The target is the SsrA-binding protein of Campylobacter jejuni subsp. doylei.

Target sequence: MKIIARNKKALFDYSIIERFEAGIVLKGSEVVALRAGRANLKDSFVRIIKSEIFLLNSHISLLHTTHSFYKHEERGARKLLMHRKQIDKLLGKVSIEGYTIVALDLYFNTKNKVKATLALAKGKNLHDKRETLKKKQADLEARAAMKNYK

Starting minibinder sequence: QSFFPDGLSAETRAELVKAYVEHALRVRDEKSKRDPIRKLAYPEMLRIAEQDFPNDPQVQEFLRLVREQ

Predicted starting complex, target first:
């Protein structure tokens, strides 16, 4: 399993309730770009439309080696693949105020297929974000202290 | 080079256009020095926005901003 991109901003902004794995329909040029690590999820969002689920506005770069006939749109809409039962569950949950679906990462699984980790998530308030920052700072200080210890 | 996956209904494409427009307008106000409107001015999106949303205030604002650039 090899991580292609992580959505660090989503983990800062949201409390994660439940994770789901999804396949993703990609063009060949997109797969090549993902093998080079050329993806960014920061501004991406997820929508369910008529029982289909889509990853929107994720960035997959065009490589300079991509032939013009096979080019993809860098922020084009991409269809996600998951079981209908899971899509229906997510649709029911996002009707609840404050809940949304975010993409947490893209990765190659053990069979070399690109997968996305989706999450049912709820926005963090200011207090929760401050507690997250305090923990991150404490962890960094602890690691720095251990590194200096001889 | 399609902005959308193959095999989508016209209604699904229209709803995707609406979602991208809503996103672009929201992000524009968050102080990007590059205008996200220009980056989403694809001919297929513009045609759908004009055709399917003639009376939608958000889509009409998006189209107005595209024409100014």
């Amino acid at each position: 399993m090899k991580i292609i991109a992580r959505n660090k901003k989503a983990l800062f902004d949201y409390s994660i309730i439940e994770r789901f794995e999804a396949g993703i329909v990609l063009k060949g040029s997109e797969v090549v770009a993902l093998r080079a690590g050329r993806a960014n999820l920061k501004d991406s969002f997820v929508r369910i439309i008529k029982s289909e689920i889509f990853l929107l506005n994720s960035h997959i770069s065009l490589l300079h080696t991509t032939h013009s006939f096979y080019k993809h749109e860098e922020r084009g809409a991409r269809k996600l693949l998951m079981h209908r039962k899971q899509i229906d569950k997510l649709l029911g949950k996002v009707s609840i105020e404050g809940y949304t679906i975010v993409a947490l990462d893209l990765y190659f699984n053990t069979k070399n297929k690109v997968k996305a980790t989706l999450a049912l998530a709820k926005g963090k308030n200011l207090h929760d974000k401050r507690e997250t920052l305090k923990k991150k700072q404490a962890d960094l200080e602890a690691r720095a202290a251990m590194k200096n210890y001889k | 080079q399609s902005f959308f996956p193959d095999g989508l209904s016209a209604e699904t494409r229209a709803e995707l256009v609406k979602a991208y427009v809503e996103h672009a307008l929201r992000v524009r106000d968050e102080k990007s020095k590059r205008d996200p409107i220009r980056k989403l001015a694809y001919p297929e999106m513009l045609r759908i926005a004009e055709q399917d949303f003639p009376n939608d205030p958000q889509v009409q604002e998006f189209l107005r901003l595209v024409r100014e650039q």

All structures and binding outcomes here are computed predictions, not experimental measurements.

The first candidate is judged against the starting design, our initial reference, and carries Phe3→Tyr and Pro5→Trp in the binder's opening loop. Phe3 rests against target Glu73, Arg75 and Gly76 and shares a backbone hydrogen bond with Ala77, while Pro5 nestles among target Phe54, Ala77, Arg78 and Lys79. Do these substitutions help or harm predicted binding?

Result: They harm it. The pose shifts and neither new residue keeps a steady contact, although binder Phe4 moves onto target Phe54 and Ala77. The larger side chains probably cannot fit where the loop originally lies.

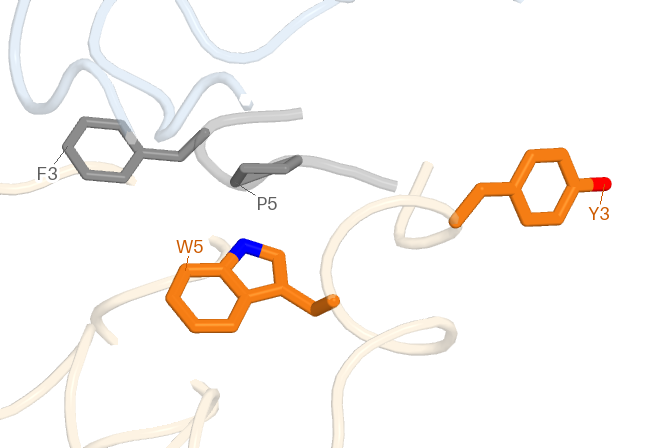
Phe3→Tyr and Pro5→Trp with the old binder laid onto the new pose; close-ups show old side chains in gray, new ones in orange and target residues in blue, though none is near enough to draw here. In every panel, a dashed line is a polar contact in that particular model; the discussion ignores those that don't recur across predictions.

In the binder's first helix, Glu15 touches target Ile49, and Leu16 lies against Ile49, Phe54 and Leu56. If you tried Glu15→Phe with Leu16→Pro, what would you anticipate?

Result: A large decline in predicted binding, with no reliable pose. Proline lacks the backbone NH that a helix needs, and here it also replaces a leucine on a hydrophobic patch. It is the likelier cause, though the two substitutions are not separated.

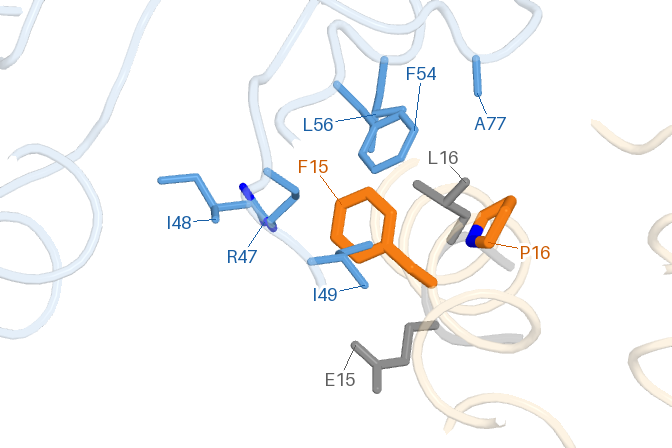
Leu16→Pro and Glu15→Phe laid onto the earlier pose, beside target Arg47, Ile48, Ile49, Phe54, Leu56 and Ala77.

Binder Tyr20, also in the first helix, contacts target Leu56, Asn57 and Ala77 and hydrogen-bonds to the backbone of Asn57, Arg75, Gly76 and Ala77. Leu63, in the fourth helix, has no steady target contact. Would you class Tyr20→Phe with Leu63→Ala as affinity-enhancing, affinity-reducing or neutral?

Result: Affinity-reducing, as modelled. The pose shifts, and Phe20 meets target Phe45 and Asn57 without any of those hydrogen bonds. The missing hydroxyl is the natural explanation, but shortening Leu63 could also loosen the binder's fold.

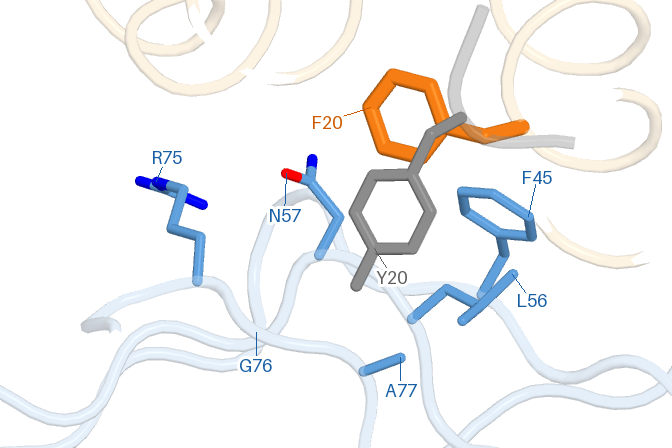
Tyr20→Phe with target Phe45, Leu56, Asn57, Arg75, Gly76 and Ala77.

Binder Ser2 only grazes target Lys27 and Glu73, while Pro5 sits against target Phe54 and the stretch from Ala77 to Lys79. Does Ser2→Thr with Pro5→Ile compromise binding relative to the reference?

Result: Yes, it is predicted to. Thr2 is as peripheral as serine was, and Ile5 keeps target Phe54, Arg78 and Lys79 but leaves Ala77. Proline's ring may hold the loop in a shape that isoleucine cannot enforce.

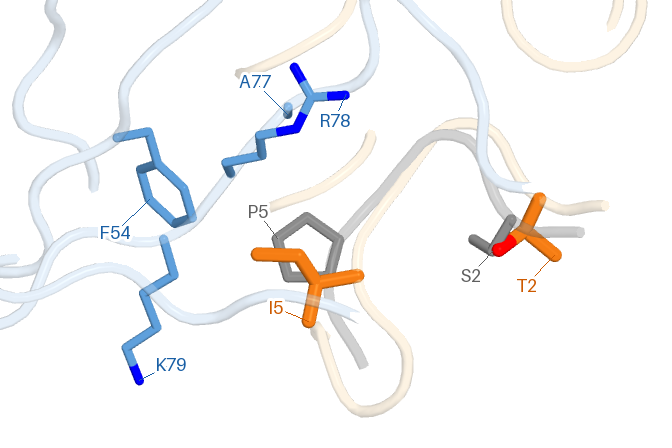
Pro5→Ile and Ser2→Thr with target Phe54, Ala77, Arg78 and Lys79.

Glu30, in the binder's second helix, makes no steady contact, and Tyr42, in a loop, leans on target Glu73. Does Glu30→Pro with Tyr42→Arg leave binding unchanged?

Result: No, predicted binding goes up. Arg42 forms a salt bridge with target Glu73, and pairing those opposite charges plausibly explains the gain. Pro30 stays off the interface, though it could contribute through the fold. Both substitutions are carried forward in the new reference.

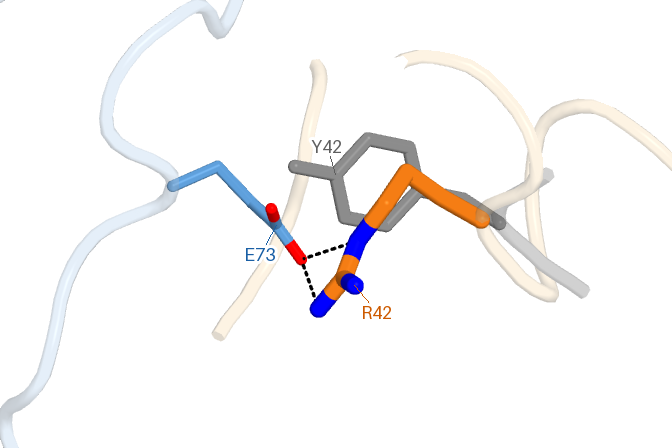
Tyr42→Arg with target Glu73.

In this reference, binder Gln1 hydrogen-bonds to the backbone of target Phe69, and Leu8, in the opening loop, touches target Phe54. Do Gln1→Glu and Leu8→Met help or harm?

Result: They harm predicted binding. Glu1, whose side chain has no amide to donate a hydrogen bond, only skims target Lys27, Lys71 and Glu73. Met8 still reaches Phe54, but binder Phe3 loses target Glu73 and Pro5 loses Arg78, suggesting a less well seated loop.

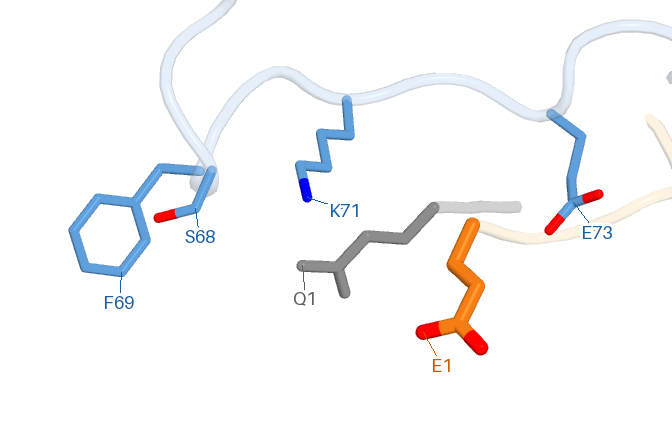
Gln1→Glu with target Ser68, Phe69, Lys71 and Glu73.

The backbone of binder Ser2 hydrogen-bonds to target Lys27 in the reference, and Phe3 covers target Glu73, Arg75 and Gly76. What would you expect from Ser2→Arg with Phe3→Leu?

Result: A decline in predicted binding. Arg2 brings a positive charge close to target Lys27. Leu3 keeps the backbone bond to target Ala77 but otherwise touches only Glu73. Charge repulsion and the loss of a broad aromatic face could both contribute.

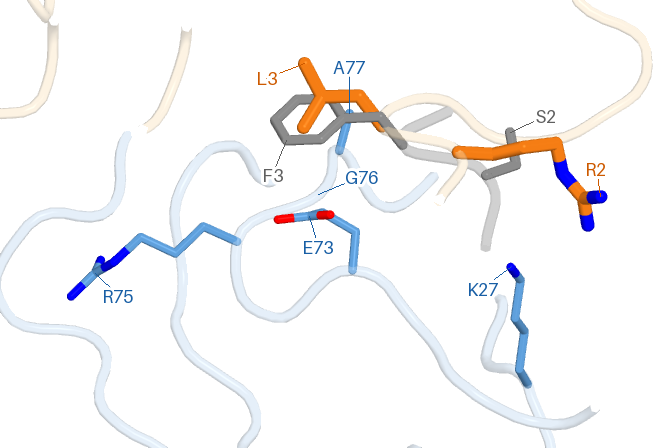
Phe3→Leu and Ser2→Arg with target Lys27, Glu73, Arg75, Gly76 and Ala77.

Binder Pro5 and Leu8 share target Phe54, with Pro5 also touching Ala77, Arg78 and Lys79. Is the candidate with Pro5→Ile and Leu8→Ile affinity-enhancing, affinity-reducing or neutral?

Result: It is predicted to be affinity-reducing. Both isoleucines reach target Phe54, and Ile5 keeps Lys79, but it gives up Ala77 and Arg78. Shape seems to matter here as well as hydrophobicity.

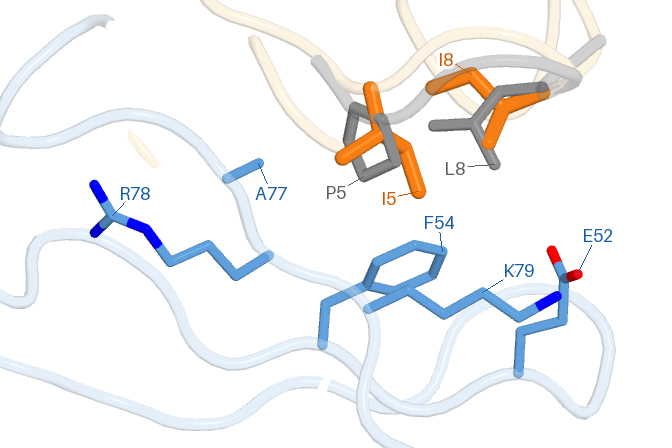
Pro5→Ile and Leu8→Ile with target Glu52, Phe54, Ala77, Arg78 and Lys79.

Binder Phe3 and Tyr20 both engage the target loop around Arg75 to Ala77, Phe3 with its ring and backbone, Tyr20 with several hydrogen bonds. Does Phe3→Trp with Tyr20→Lys compromise binding?

Result: Yes, according to the model. Trp3 is well engaged, touching target Leu56, Gly76 and Ala77 and hydrogen-bonding to the backbone of Arg75 and Ala77. Lys20, however, offers just a hydrogen bond to target Asn57. Losing tyrosine is the likelier cost, so tryptophan's own merit remains open.

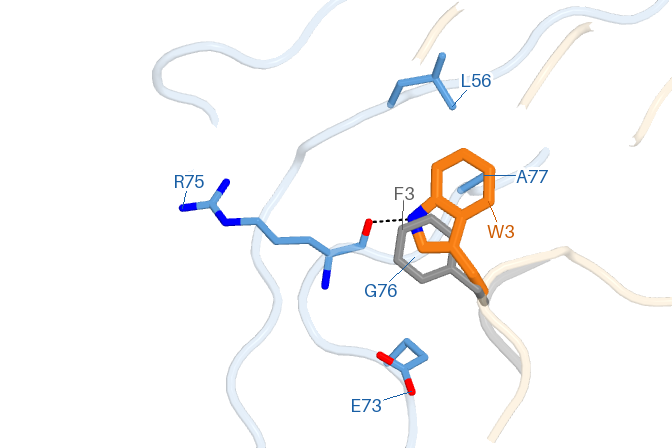
Phe3→Trp with target Leu56, Glu73, Arg75, Gly76 and Ala77.

While binder Phe3 spreads over target Glu73, Arg75 and Gly76, its neighbour Phe4 merely brushes Ala77. Does Phe3→Val with Phe4→Tyr leave binding unchanged?

Result: No, predicted binding falls sharply. Val3 retains only the backbone bond to target Ala77, Tyr4 has no steady contact, and binder Pro5 comes off target Phe54 and Lys79. Valine is probably too short to replace the ring, and the Phe4 substitution may disturb the loop further.

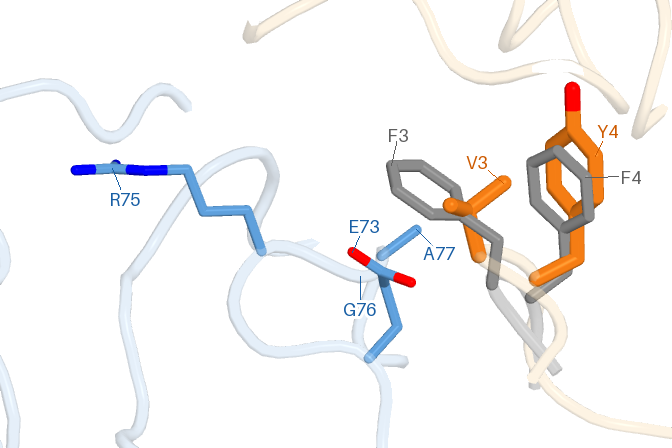
Phe3→Val and Phe4→Tyr with target Glu73, Arg75, Gly76 and Ala77.

Binder Leu8 rests on target Phe54, and in the reference Glu15 both touches target Ile49 and forms a salt bridge with Lys50. Do Leu8→Met and Glu15→Pro help or harm?

Result: They harm computed binding. Met8 keeps target Phe54 and Pro15 keeps Ile49, but the salt bridge goes, as do some contacts of the binder's opening loop. Proline may strain the helix, though Met8 has also appeared in another weaker candidate.

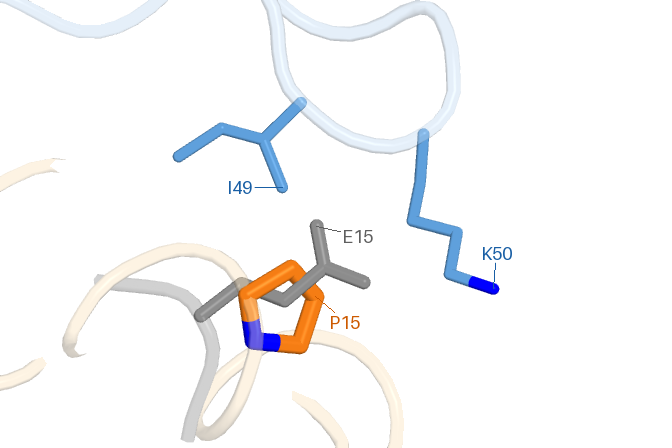
Glu15→Pro with target Ile49 and Lys50.

Consider again binder Leu8, on target Phe54, and Pro5, on Phe54 and Ala77 to Lys79. What would you anticipate from Pro5→Ile with Leu8→Tyr?

Result: A large predicted decline. Tyr8 touches target Phe54 and Lys79 and hydrogen-bonds to the Lys79 backbone, yet Ile5 is left just grazing Lys27 and Ala77, and binder Phe3 loses target Glu73 and Arg75. Since Ile5 holds more contacts in other candidates, the bulky tyrosine may be crowding it out.

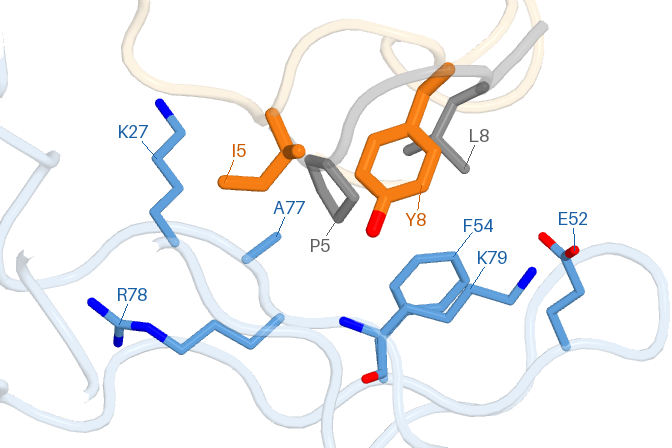
Pro5→Ile and Leu8→Tyr with target Lys27, Glu52, Phe54, Ala77, Arg78 and Lys79.

Binder Glu15 lies against target Ile49 while pairing with Lys50, and Pro36, in the second helix, has no steady contact. How would you classify Glu15→Leu with Pro36→Leu: affinity-enhancing, affinity-reducing or neutral?

Result: Affinity-enhancing, in the prediction. Leu15 gives up the salt bridge but offers target Ile49 a hydrophobic, helix-friendly partner. Leu36 lightly touches target Asn57 and Arg75, and removing proline may steady its helix. Binder His23 also gains a hydrogen bond to the backbone of target Asp43. Neither substitution can take sole credit, and both enter the new reference.

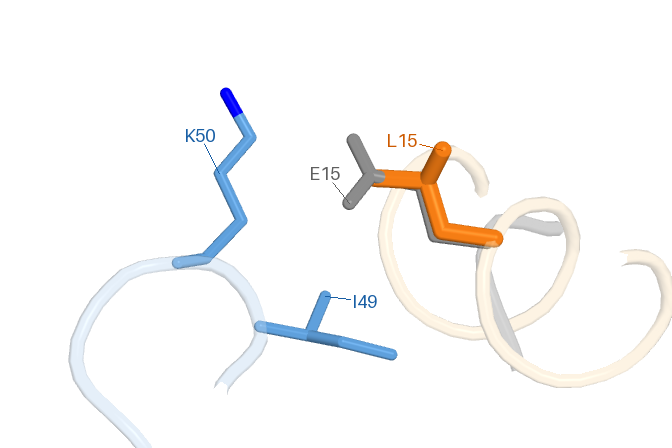
Glu15→Leu with target Ile49 and Lys50.

Along the binder's first helix, Thr12 touches target Phe54 and Leu15 touches Ile49. Does Thr12→Ala with Leu15→Met compromise binding?

Result: No, it is predicted to roughly match the reference, which stays. Ala12 leaves target Phe54 and only skirts Ile49 and Lys50, while Met15 contacts both of those. Either these positions are tolerant or a loss and a gain cancel.

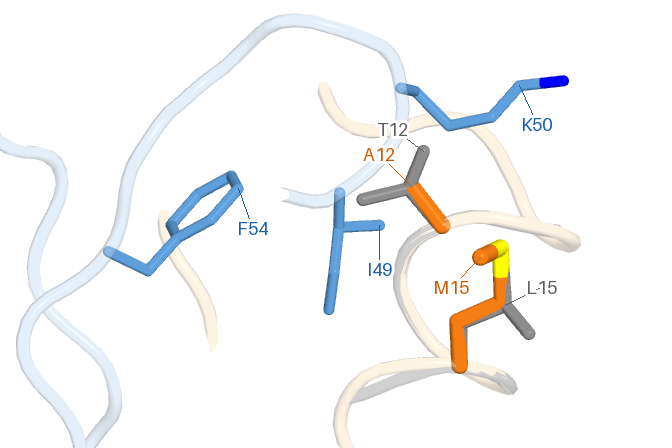
Leu15→Met and Thr12→Ala with target Ile49, Lys50 and Phe54.

Binder Gln1 now only brushes target Lys27, Lys71 and Glu73, and Ala19, in the first helix, hardly reaches target Phe45, Arg47 and Leu56. Does Gln1→Tyr with Ala19→Phe leave binding unchanged?

Result: Yes, about unchanged in the model, so neither is kept. Tyr1 settles against target Lys71, His72 and Glu73, and Phe19 against Phe45, Arg47, Ile49 and Leu56. Binder Ser2 loses its bond to target Lys27, but the contacts do not clearly explain why so much added surface brings no gain.

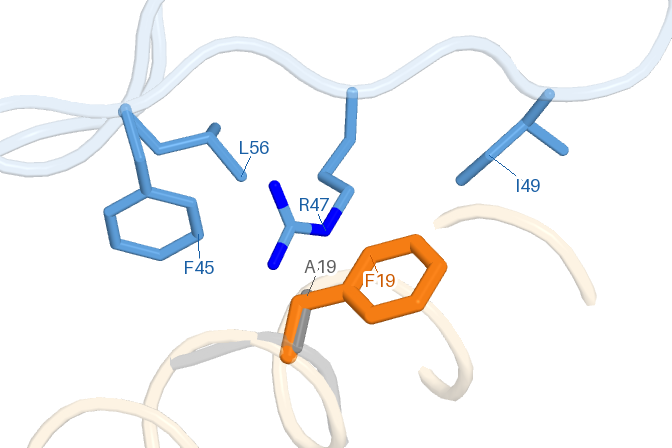
Ala19→Phe with target Phe45, Arg47, Ile49 and Leu56.

Binder Ser2 holds target Lys27 through a backbone hydrogen bond, and Leu36 grazes target Asn57 and Arg75. Do Ser2→Phe and Leu36→His help or harm?

Result: They harm predicted binding. Phe2 leans on target Lys27 without the hydrogen bond, and His36 is only loosely near Asp43 and Asn57. Binder Arg42 also sits less closely against target Glu73. These modest changes point to no single cause.

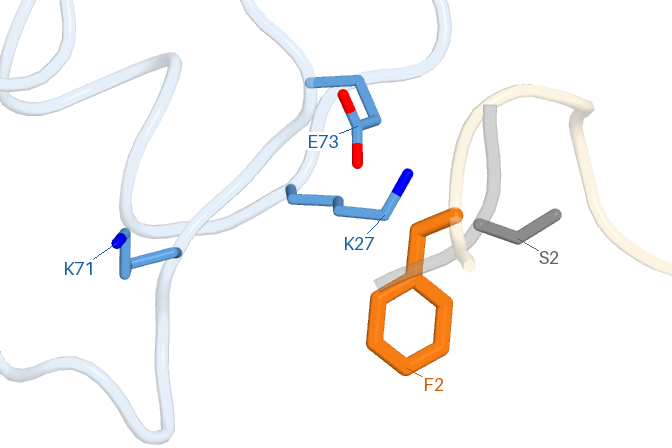
Ser2→Phe with target Lys27, Lys71 and Glu73.

Binder Gln1 makes glancing contact with target Lys27, Lys71 and Glu73, as Phe4 does with Ala77. If you tried Gln1→Arg with Phe4→Asn, what would you expect?

Result: A steep decline in predicted binding. Arg1 remains peripheral and Asn4 has no steady contact, while binder Pro5 loses target Phe54 and Arg78. Both candidates that replace Phe4 pull Pro5 off Phe54, suggesting that this phenylalanine supports the loop's shape despite touching so little of the target.

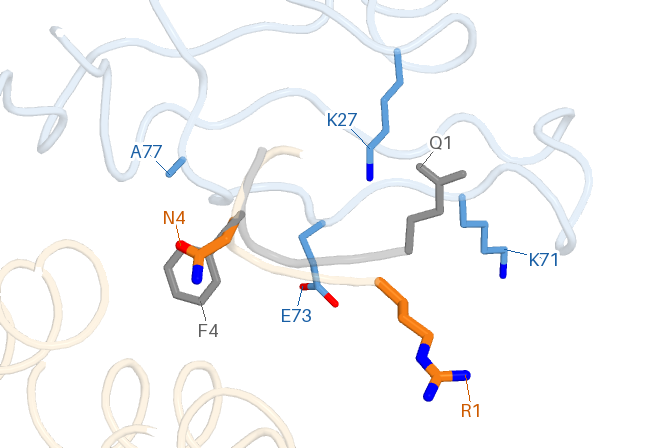
Gln1→Arg and Phe4→Asn with target Lys27, Lys71, Glu73 and Ala77.

Binder Ala19 sits at the edge of target Phe45, Arg47 and Leu56. Tyr20 contacts target Leu56 and Asn57 and hydrogen-bonds to the backbone of Asn57, Arg75 and Ala77. Is Ala19→Met with Tyr20→Leu affinity-enhancing, affinity-reducing or neutral?

Result: Strongly affinity-reducing, as predicted. The binder moves to a different site, with Met19 on target Ala142, Arg143 and Met146, and Leu20 on Met146 and Tyr149. Position 19 has already accepted a larger phenylalanine, so the loss of tyrosine's ring and hydroxyl is the more likely cause.

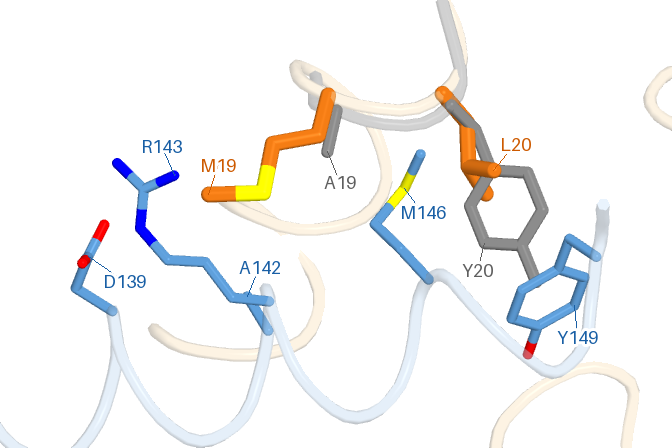
Tyr20→Leu and Ala19→Met with the old binder laid onto the new pose, beside target Asp139, Ala142, Arg143, Met146 and Tyr149.

The best design overall carries Glu15→Leu, Glu30→Pro, Pro36→Leu and Tyr42→Arg. It has a confidently modelled interface and is predicted to bind far better than the starting design.

Final sequence: QSFFPDGLSAETRALLVKAYVEHALRVRDPKSKRDLIRKLARPEMLRIAEQDFPNDPQVQEFLRLVREQ

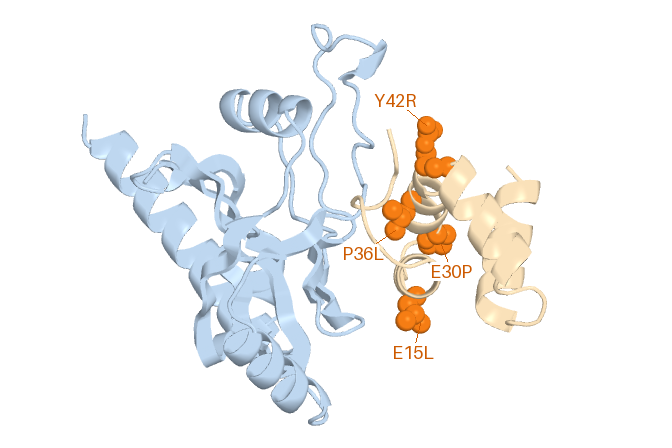
The whole final complex, with the target in pale blue, the binder in pale orange and side chains that differ from the start as orange spheres.

What does this target want from a binder? Because the substitutions come in pairs, single-position lessons are inferences. The predictions favor a tyrosine at binder position 20, with its ring against target Leu56 and Asn57 and its hydroxyl among the nearby backbone groups. They also favor an intact opening loop: a small serine at 2, phenylalanine at 3 over target Glu73, Arg75 and Gly76, a supporting phenylalanine at 4, and Pro5 and Leu8 on target Phe54.

On the target's strands, the predictions favor hydrophobic, helix-friendly side chains, with leucine or perhaps methionine at binder position 15 against target Ile49, and Leu16 against Ile49, Phe54 and Leu56. Around this core, binder His23 meets target Phe45 and Asp43, and opposite charges pair binder Glu11 with target Lys50 and binder Arg42 with target Glu73. They disfavor proline at binder positions 15 and 16, a positive charge beside target Lys27, and extra bulk at 5 or 8, and they do not reward added contact that comes at the expense of the loop's fit or Tyr20's hydrogen bonds.